Replacements in a minibinder against ribosomal protein uL1

The target is large ribosomal subunit protein uL1 from Archaeoglobus fulgidus. Its binding site is a proline-rich, largely nonpolar surface formed by helical segments and a neighboring stretch of strand and loop. None of the binders described here has been made or assayed, so all structures and binding effects are predictions.

Target sequence: MIVDKDKLVKSIEEAIKNGKKRRFVETVEMAVNLRNVDMKKPENRIDTVVNLPHGLGKPRKIGVFAKGDTALKAKEAGADVVITPEEIDELAKDKRRAKKLANSIDFFIAEAPLMPEIGRKLGPVLGPRGKIPQPIPPLADPKPFIDRLRNSVKIRTRDKTTFHAPIGSENMDVEKIAENAMEILKVVENKYENPTQVVKSVYVKKTMGPAVRVV

Starting binder sequence: WWSDDEYREFRRFVDRMDDAWEEYARRIADGDDDDENDALWDRLYETVFKPFLEFLERVERKHRRRRRRRRR

Predicted structure:
């Protein structure tokens, strides 16, 4: 176990208390530094979506690539944007519009048969931004996938031994923020055989506040 | 109604497609020319995406046979 929940609660309370009070609600973030891991090997990298049990205090925006019945169901499920194959063609011809869309949407999902077309036509826009759509099976109801992603964050190391992610908002119950953080740390615990030897440090902070070391 | 084995295989294809997209995006970001980028996509399509689409067709065909046997 990398850290217990009580330690996280104390550290998050301190991080919130140490920051200046502002007119807006700040995000609480966690940074995790790793050691003794060769990130030149792709199998050692972390690149995954973590569903936070309590969300961030603000739902993520979800885009859906779909046609027909699935597109209708996605709209009824409250997807922030639904993109048809015809619109994929239009976005491919207008890179400025495609980049604006990609930046405005946190997660995409797509009907699985559309993935090759999306890759060829929008891959250059979506890939570098980390917005690769999650494929869903044909005939699957998109609603559960949309609902799950609304409270999710992506954690990604690439070739570095560090990642950071939002874990909540300063106005959330600190225990809920800590439970979100624990869910992210489980990814490290499940990925590496000796997580206490691999984790160098864990910090929490408000976006504009000083960091508090948890481990 | 996909079986556990069908969903498990679908998940493996998803992982392979994620890797393929990441490789493609990395190459495009490095500024390689359009012909080389198109060739890379064609190779990824043949080795990753085409087998995925064939898998989807097999699963769809299997479930259509079950529907036809119940139609009467």
């Amino acid at each position: 176990m990398i850290v217990d929940k009580d330690k996280l609660v104390k550290s998050i309370e301190e991080a919130i208390k140490n920051g200046k009070k502002r007119r807006f609600v700040e995000t609480v973030e966690m940074a995790v530094n790793l050691r003794n891991v060769d990130m030149k090997k792709p199998e050692n990298r972390i690149d995954t979506v973590v569903n936070l049990p309590h969300g961030l205090g603000k739902p993520r925006k979800i885009g859906v690539f779909a046609k027909g019945d699935t597109a209708l169901k996605a709209k009824e499920a409250g997807a922030d944007v639904v993109i048809t194959p015809e619109e994929i063609d239009e976005l491919a011809k207008d890179k400025r519009r495609a980049k604006k869309l990609a930046n405005s949407i946190d997660f995409f999902i797509a009907e699985a048969p559309l993935m090759p077309e999306i890759g060829r036509k929008l891959g250059p826009v979506l890939g570098p931004r980390g917005k690769i759509p999650q494929p869903i099976p044909p005939l699957a109801d998109p609603k559960p996938f949309i609902d799950r992603l609304r409270n999710s964050v992506k954690i990604r190391t690439r070739d570095k031994t560090t990642f950071h992610a939002p874990i909540g908002s300063e106005n959330m119950d600190v225990e809920k923020i800590a439970e979100n953080a624990m869910e992210i740390l489980k990814v490290v615990e499940n990925k590496y055989e000796n997580p206490t030897q691999v984790v160098k440090s864990v910090y929490v902070k408000k976006t504009m506040g000083p960091a508090v070391r948890v481990v | 109604w996909w079986s556990d084995d069908e969903y498990r295989e679908f998940r493996r294809f998803v992982d392979r497609m994620d890797d393929a997209w990441e490789e493609y995006a990395r190459r495009i970001a490095d500024g390689d020319d359009d012909d080389e980028n198109d060739a890379l996509w064609d190779r990824l399509y043949e080795t990753v995406f085409k087998p995925f689409l064939e898998f989807l067709e097999r699963v769809e065909r299997k479930h259509r046979r079950r529907r036809r046997r119940r139609r009467r």

The helical part of the site runs from Ala112 to Pro128 and includes the positively charged Arg120. The extended part runs from Ile132 to Leu139. The 72-residue binder lays two helices across this surface. Below, residues numbered above 100 belong to the target, and all others belong to the binder unless stated otherwise. Each mutant is built from the running best and compared with it.

1. The first mutant combines E22A, W41F and R72Q. Glu22, in helix 1, pairs with Arg156 but lies near the target's like-charged Asp47. Trp41, in helix 2, rests on Pro116, Gly119 and Arg120, while the terminal Arg72 has no stable contact. Predicted affinity is higher, and all three replacements are carried forward. Phe41 keeps the partners of the tryptophan, and Ala22 gives up both the salt bridge and the repulsion. Either could contribute, but their effects cannot be separated.

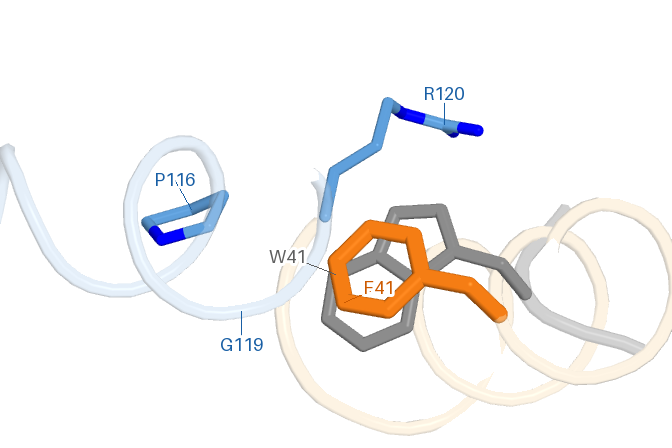
W41F beside target Pro116, Gly119 and Arg120, with the old side chain in gray, the new one in orange and the target's residues in blue. Here and below, any dashes link polar atoms that lie close in one sampled model; the text counts only contacts that most of the models share.

2. D18M and W21I both alter helix 1. Asp18 makes no lasting contact, whereas Trp21 covers Met115, Ile118, Gly119, Ile132 and Pro133. Predicted affinity rises, and this mutant becomes the running best. Ile21 retains only Gly119 and Ile132, but Met18 now reaches Ile132, Met17 meets Pro135, and Tyr24 settles on Pro124. Several flexible or compact nonpolar side chains may fit this patch better than one large ring with an acid nearby.

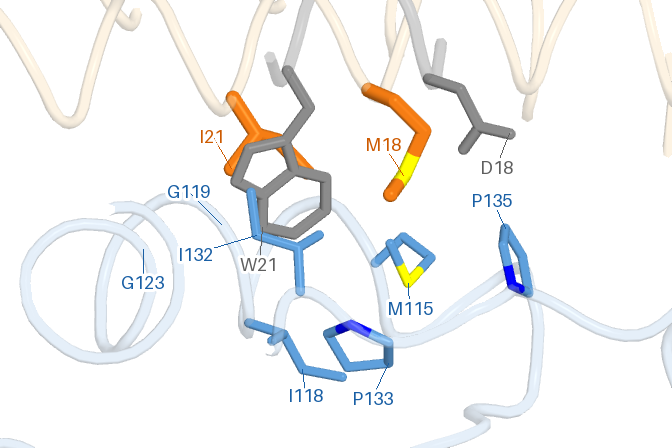
W21I and D18M with target Met115, Ile118, Gly119, Ile132, Pro133 and Pro135.

3. F10I replaces a helix 1 ring that lies against Ala112, Pro135, Ile136 and Pro137. Predicted binding is greatly reduced, so Phe10 stays. The isoleucine only grazes Pro135, and Met17 loses its contact with that proline. A short, branched side chain apparently cannot span the two parts of the site as the ring does.

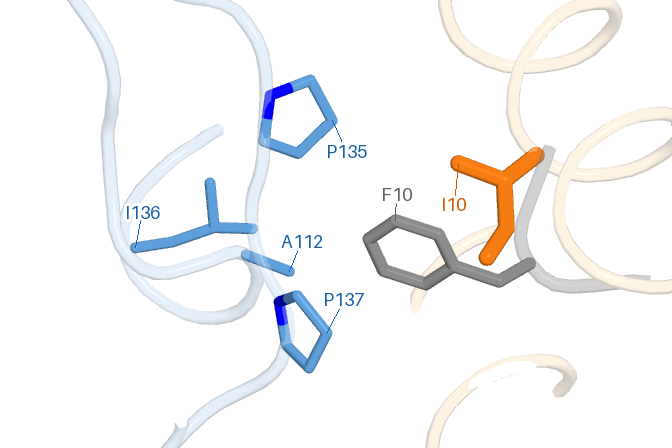
F10I with target Ala112, Pro135, Ile136 and Pro137.

4. I28V trims one carbon from a helix 1 residue that touches Pro124. The replacement is predicted to be advantageous and is kept. Valine contacts the same proline, so the contacts do not explain the gain.

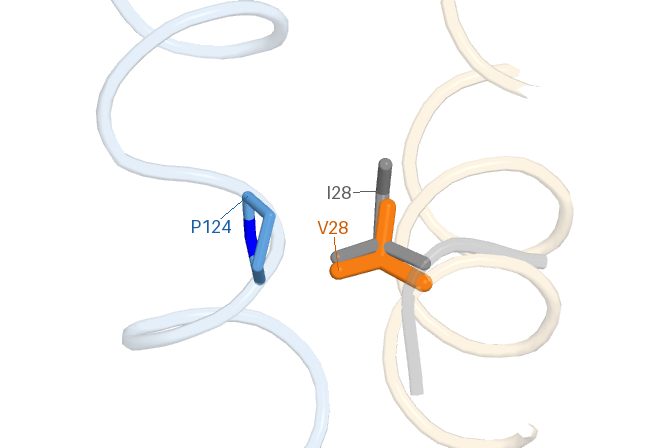
I28V beside target Pro124.

5. Y24F removes the hydroxyl from a helix 1 ring lying on Arg120 and Pro124. Predicted binding is essentially unchanged, and the running best keeps its tyrosine. Phenylalanine has the same partners, which suggests that the hydroxyl adds little.

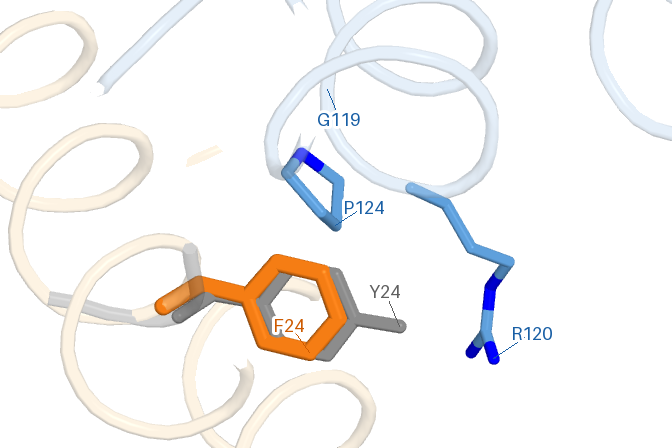
Y24F with target Gly119, Arg120 and Pro124.

6. Y45V exchanges a helix 2 ring that sits against Pro116 for a small aliphatic group. Predicted affinity falls, and the replacement is dropped. Val45 leaves Pro116 and merely brushes Arg120, while Leu53 also loses that proline. Aromatic faces pack well against proline rings, and valine is probably too short to substitute.

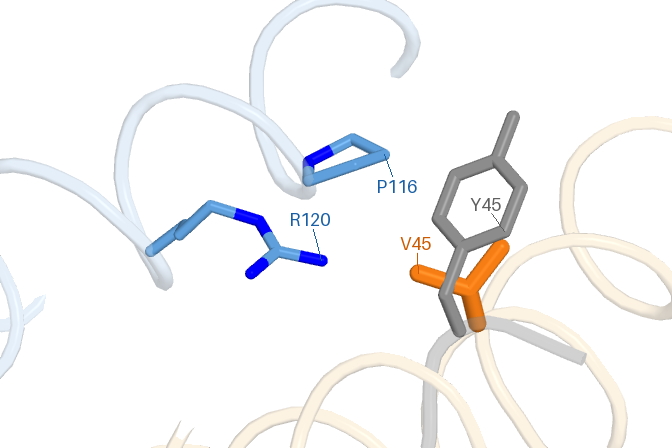
Y45V with target Pro116 and Arg120.

7. Y7E and F41I are introduced together. Tyr7, in helix 1, lightly touches Pro137, and Phe41 lies over Gly119 and Arg120. The mutant is far inferior by the score and is set aside. Glu7 finds no steady partner, and Ile41 keeps only Arg120. Phe10 also loses Pro135 and Ile136, and the salt bridge from Asp38 to Arg120 disappears. Packing seems disturbed at both ends of the site, though neither replacement can be blamed alone.

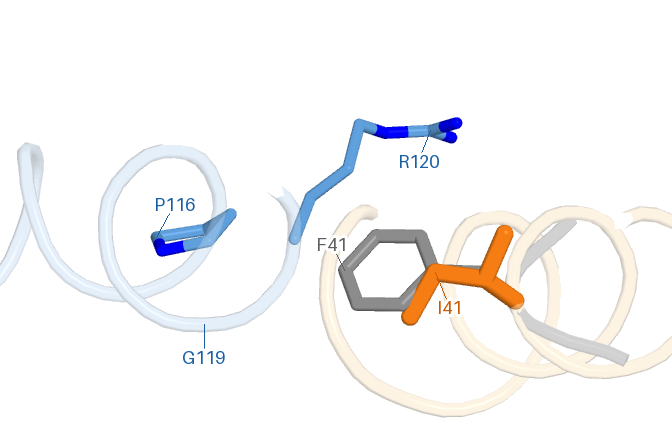
F41I with target Pro116, Gly119 and Arg120.

8. This mutant carries M18N, I21M and L56D. Met18 touches Ile132, Ile21 touches Gly119 and Ile132, and Leu56, in helix 2, sits among Ala112, Pro113 and Pro138. Predicted affinity is much lower, and none of the three is retained. The binder has no reliably modelled position, so new contacts cannot be assigned. Placing an amide and an acid against nonpolar patches is a plausible cause, since both must shed water without an obvious polar partner.

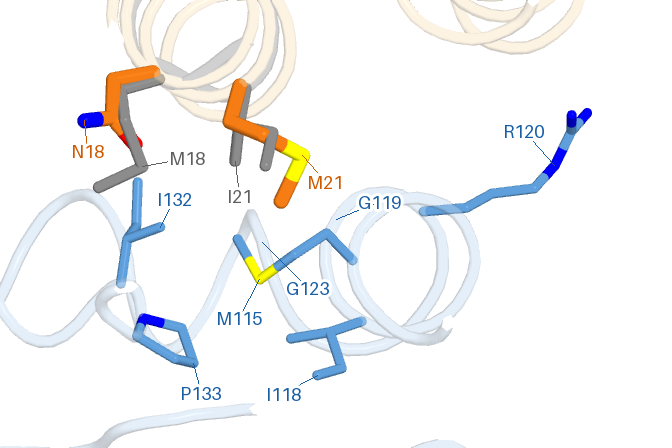
I21M and M18N, overlaid on the earlier design's pose, with target Met115, Ile118, Gly119, Ile132 and Pro133.

9. L56M alone changes the leucine that contacts Ala112, Pro113 and Pro138. The replacement is predicted to be damaging, and leucine remains. Methionine holds only Pro138. Nonpolar character therefore seems insufficient here, and the forked shape of leucine may be what lets it meet both prolines.

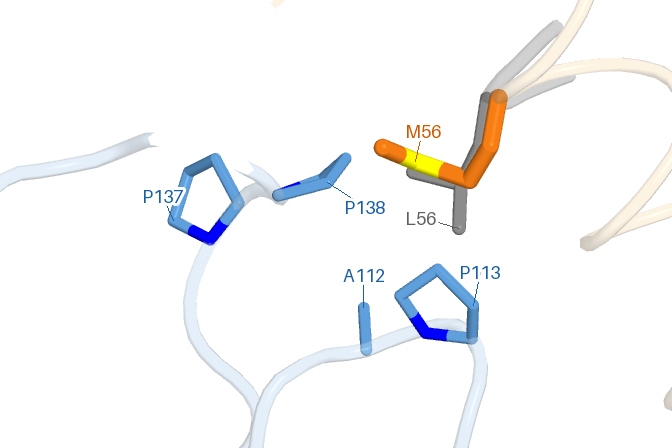
L56M with target Ala112, Pro113, Pro137 and Pro138.

10. F41H, F49D and L53F all fall in helix 2. Phe41 covers Gly119 and Arg120, Phe49 lies on Pro116, and Leu53 touches Pro113 and Pro116. Predicted affinity falls sharply, leaving the running best in place. No dependable arrangement of the complex emerges. An acid facing Pro116 is a likely liability, but the more polar ring at 41 or the added bulk at 53 could also be responsible.

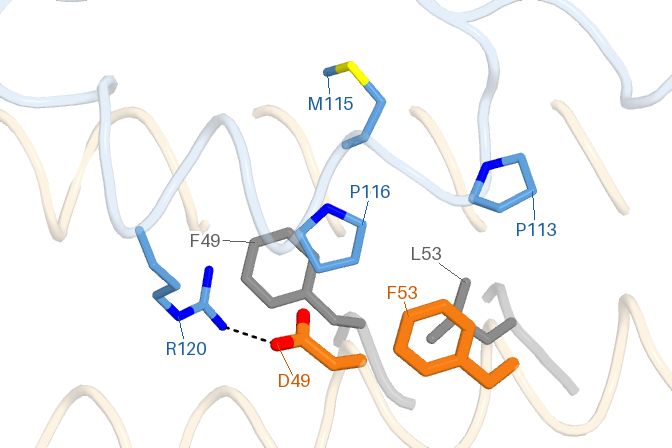
L53F and F49D with target Pro113, Met115, Pro116 and Arg120.

11. E60K reverses the charge of a helix 2 residue that skims Pro138 and Leu139. It is predicted to be tolerated, with no clear benefit, and is not adopted. Lys60 makes no stable contact, consistent with a peripheral position where the sign of the charge matters little.

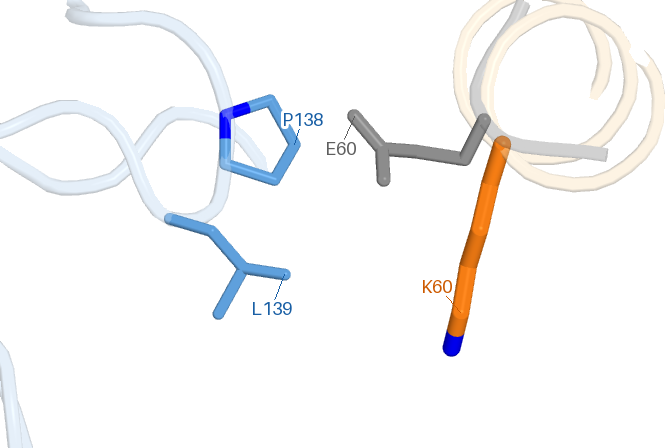
E60K near target Pro138 and Leu139.

12. F52V shrinks a helix 2 residue whose only target partner is Ala112. Predicted binding is improved, and the mutant takes over as the running best. Val52 has no steady contact of its own, and Leu53 and Leu56 lose Pro116 and Ala112, respectively. However, Met18 gains Gln134 and Pro135, and Ile21 gains Met115. Removing the ring may let helix 1 settle more closely onto the target.

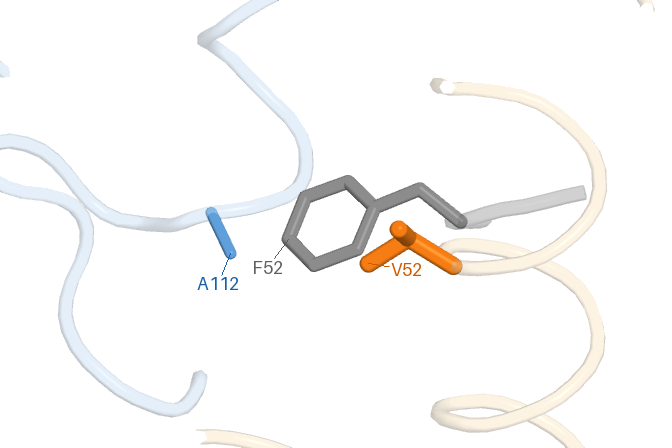
F52V near target Ala112.

13. L56Y puts a ring in place of the leucine, which now touches Pro113 and Pro138. Predicted affinity is much lower, and the replacement is discarded. Tyr56 keeps only Pro138, while Ile21 and Phe49 both lose Met115. Like methionine, tyrosine misses Pro113, and its bulk may also shift the binder.

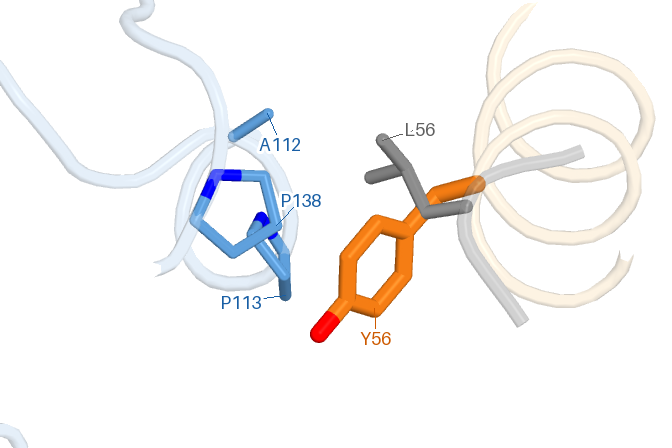
L56Y with target Ala112, Pro113 and Pro138.

14. L56Y is next paired with R64L. Leu56 bridges Pro113 and Pro138, and Arg64, farther along helix 2, has no regular partner on the target. Predicted binding is strongly reduced, and the running best stands. Leu64 stays clear of the target. Tyr56 reaches Ala112, Pro137 and Pro138 but not Pro113, and Phe10 loses Ala112. The extra contacts of the tyrosine apparently do not make up for those lost.

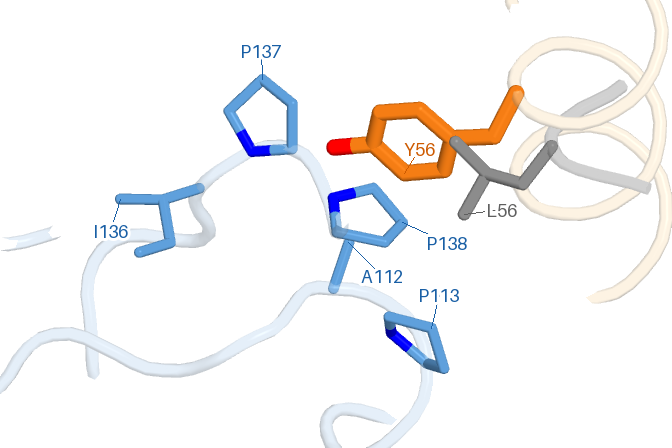
L56Y with target Ala112, Pro113, Ile136, Pro137 and Pro138.

15. V14A accompanies L56Y in this mutant. Val14, in helix 1, rests on Pro135, and Leu56 lies between Pro113 and Pro138. The mutant is inferior by the score and is not kept. Ala14 still meets Pro135, while Tyr56 touches Ala112 and Pro138 and again misses Pro113. The loss is smaller than with L56Y alone, for reasons the contacts leave unclear.

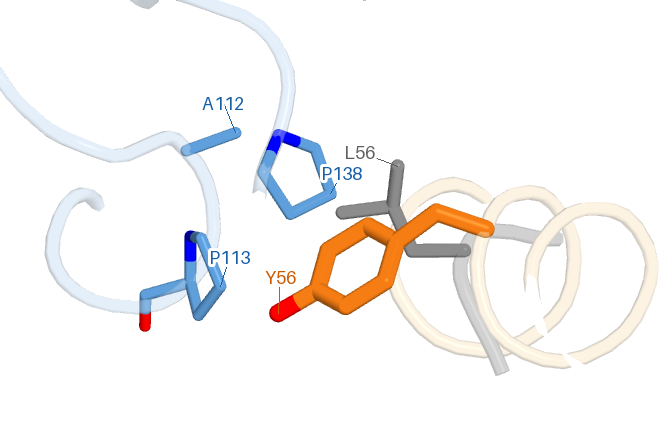
L56Y beside target Ala112, Pro113 and Pro138.

16. F41E places an acid where the ring covers Pro116, Gly119 and Arg120. This is predicted to be highly damaging, so Phe41 is retained. Glu41 forms a salt bridge with Arg120 but leaves Pro116 and Gly119, and Asp42 loses its own bridge to that arginine. The mutant seems to trade one ion pair for another while giving up a flat nonpolar face suited to the exposed backbone at the glycine.

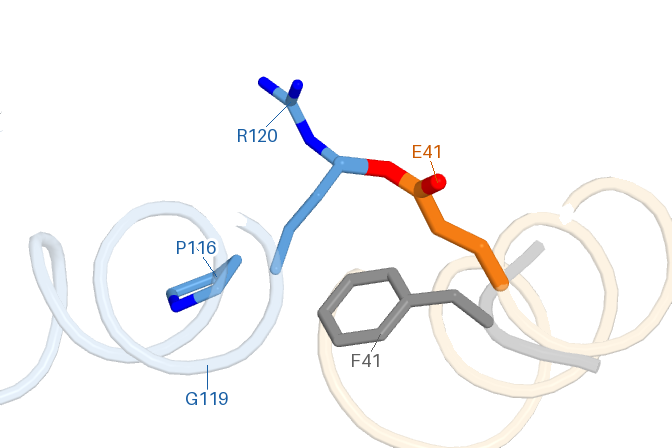
F41E with target Pro116, Gly119 and Arg120.

17. D15G is combined with E60K. Asp15, in helix 1, has no stable target contact, and Glu60 just reaches Leu139. Predicted affinity is lower, and the pair is not carried forward. Gly15 also lacks a partner, Lys60 lies against Pro138 and Leu139, and Met18 shifts from Ile132 and Gln134 toward Met115. Because E60K was neutral in an earlier background, the glycine is the likelier cause, perhaps by loosening the helix.

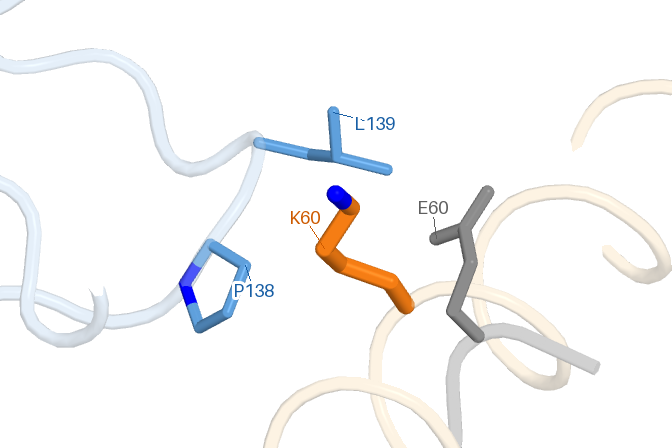
E60K with target Pro138 and Leu139.

The best design overall is mutant 12, which carries D18M, W21I, E22A, I28V, W41F, F52V and R72Q. Its predicted affinity is much higher than that of the starting binder, and its interface is modelled with confidence.

Final binder sequence: WWSDDEYREFRRFVDRMMDAIAEYARRVADGDDDDENDALFDRLYETVFKPVLEFLERVERKHRRRRRRRRQ

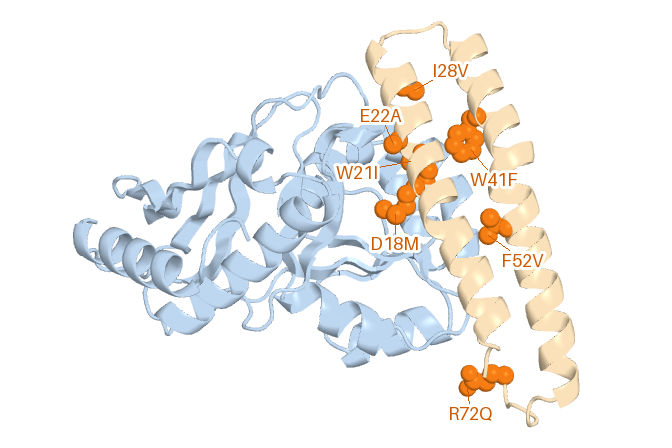
The final complex, with the target in pale blue, the binder in pale orange and the side chains that differ from the start as orange spheres.

The predictions favor a binder that covers this target's prolines with closely fitted nonpolar side chains. The best-supported positions are an aromatic ring at 10 spanning Ala112 and Pro135 to Pro137, another at 41 over Gly119 and Arg120, a third at 45 on Pro116, and leucine at 56 between Pro113 and Pro138. Phe49 and Leu53 extend this surface, and Asp38 and Asp42 pair with Arg120, although none of these four is varied alone.

Elsewhere, moderate size is favored: methionine at 18 together with isoleucine at 21 around Ile132, and valine at 28 and 52. Position 24 accepts tyrosine or phenylalanine, and position 60 accepts either charge. The predictions argue against short branched replacements for the rings at 10 and 45, methionine or tyrosine at 56, and probably glycine within helix 1. They also disfavor acids on the nonpolar face, even where a new salt bridge can form.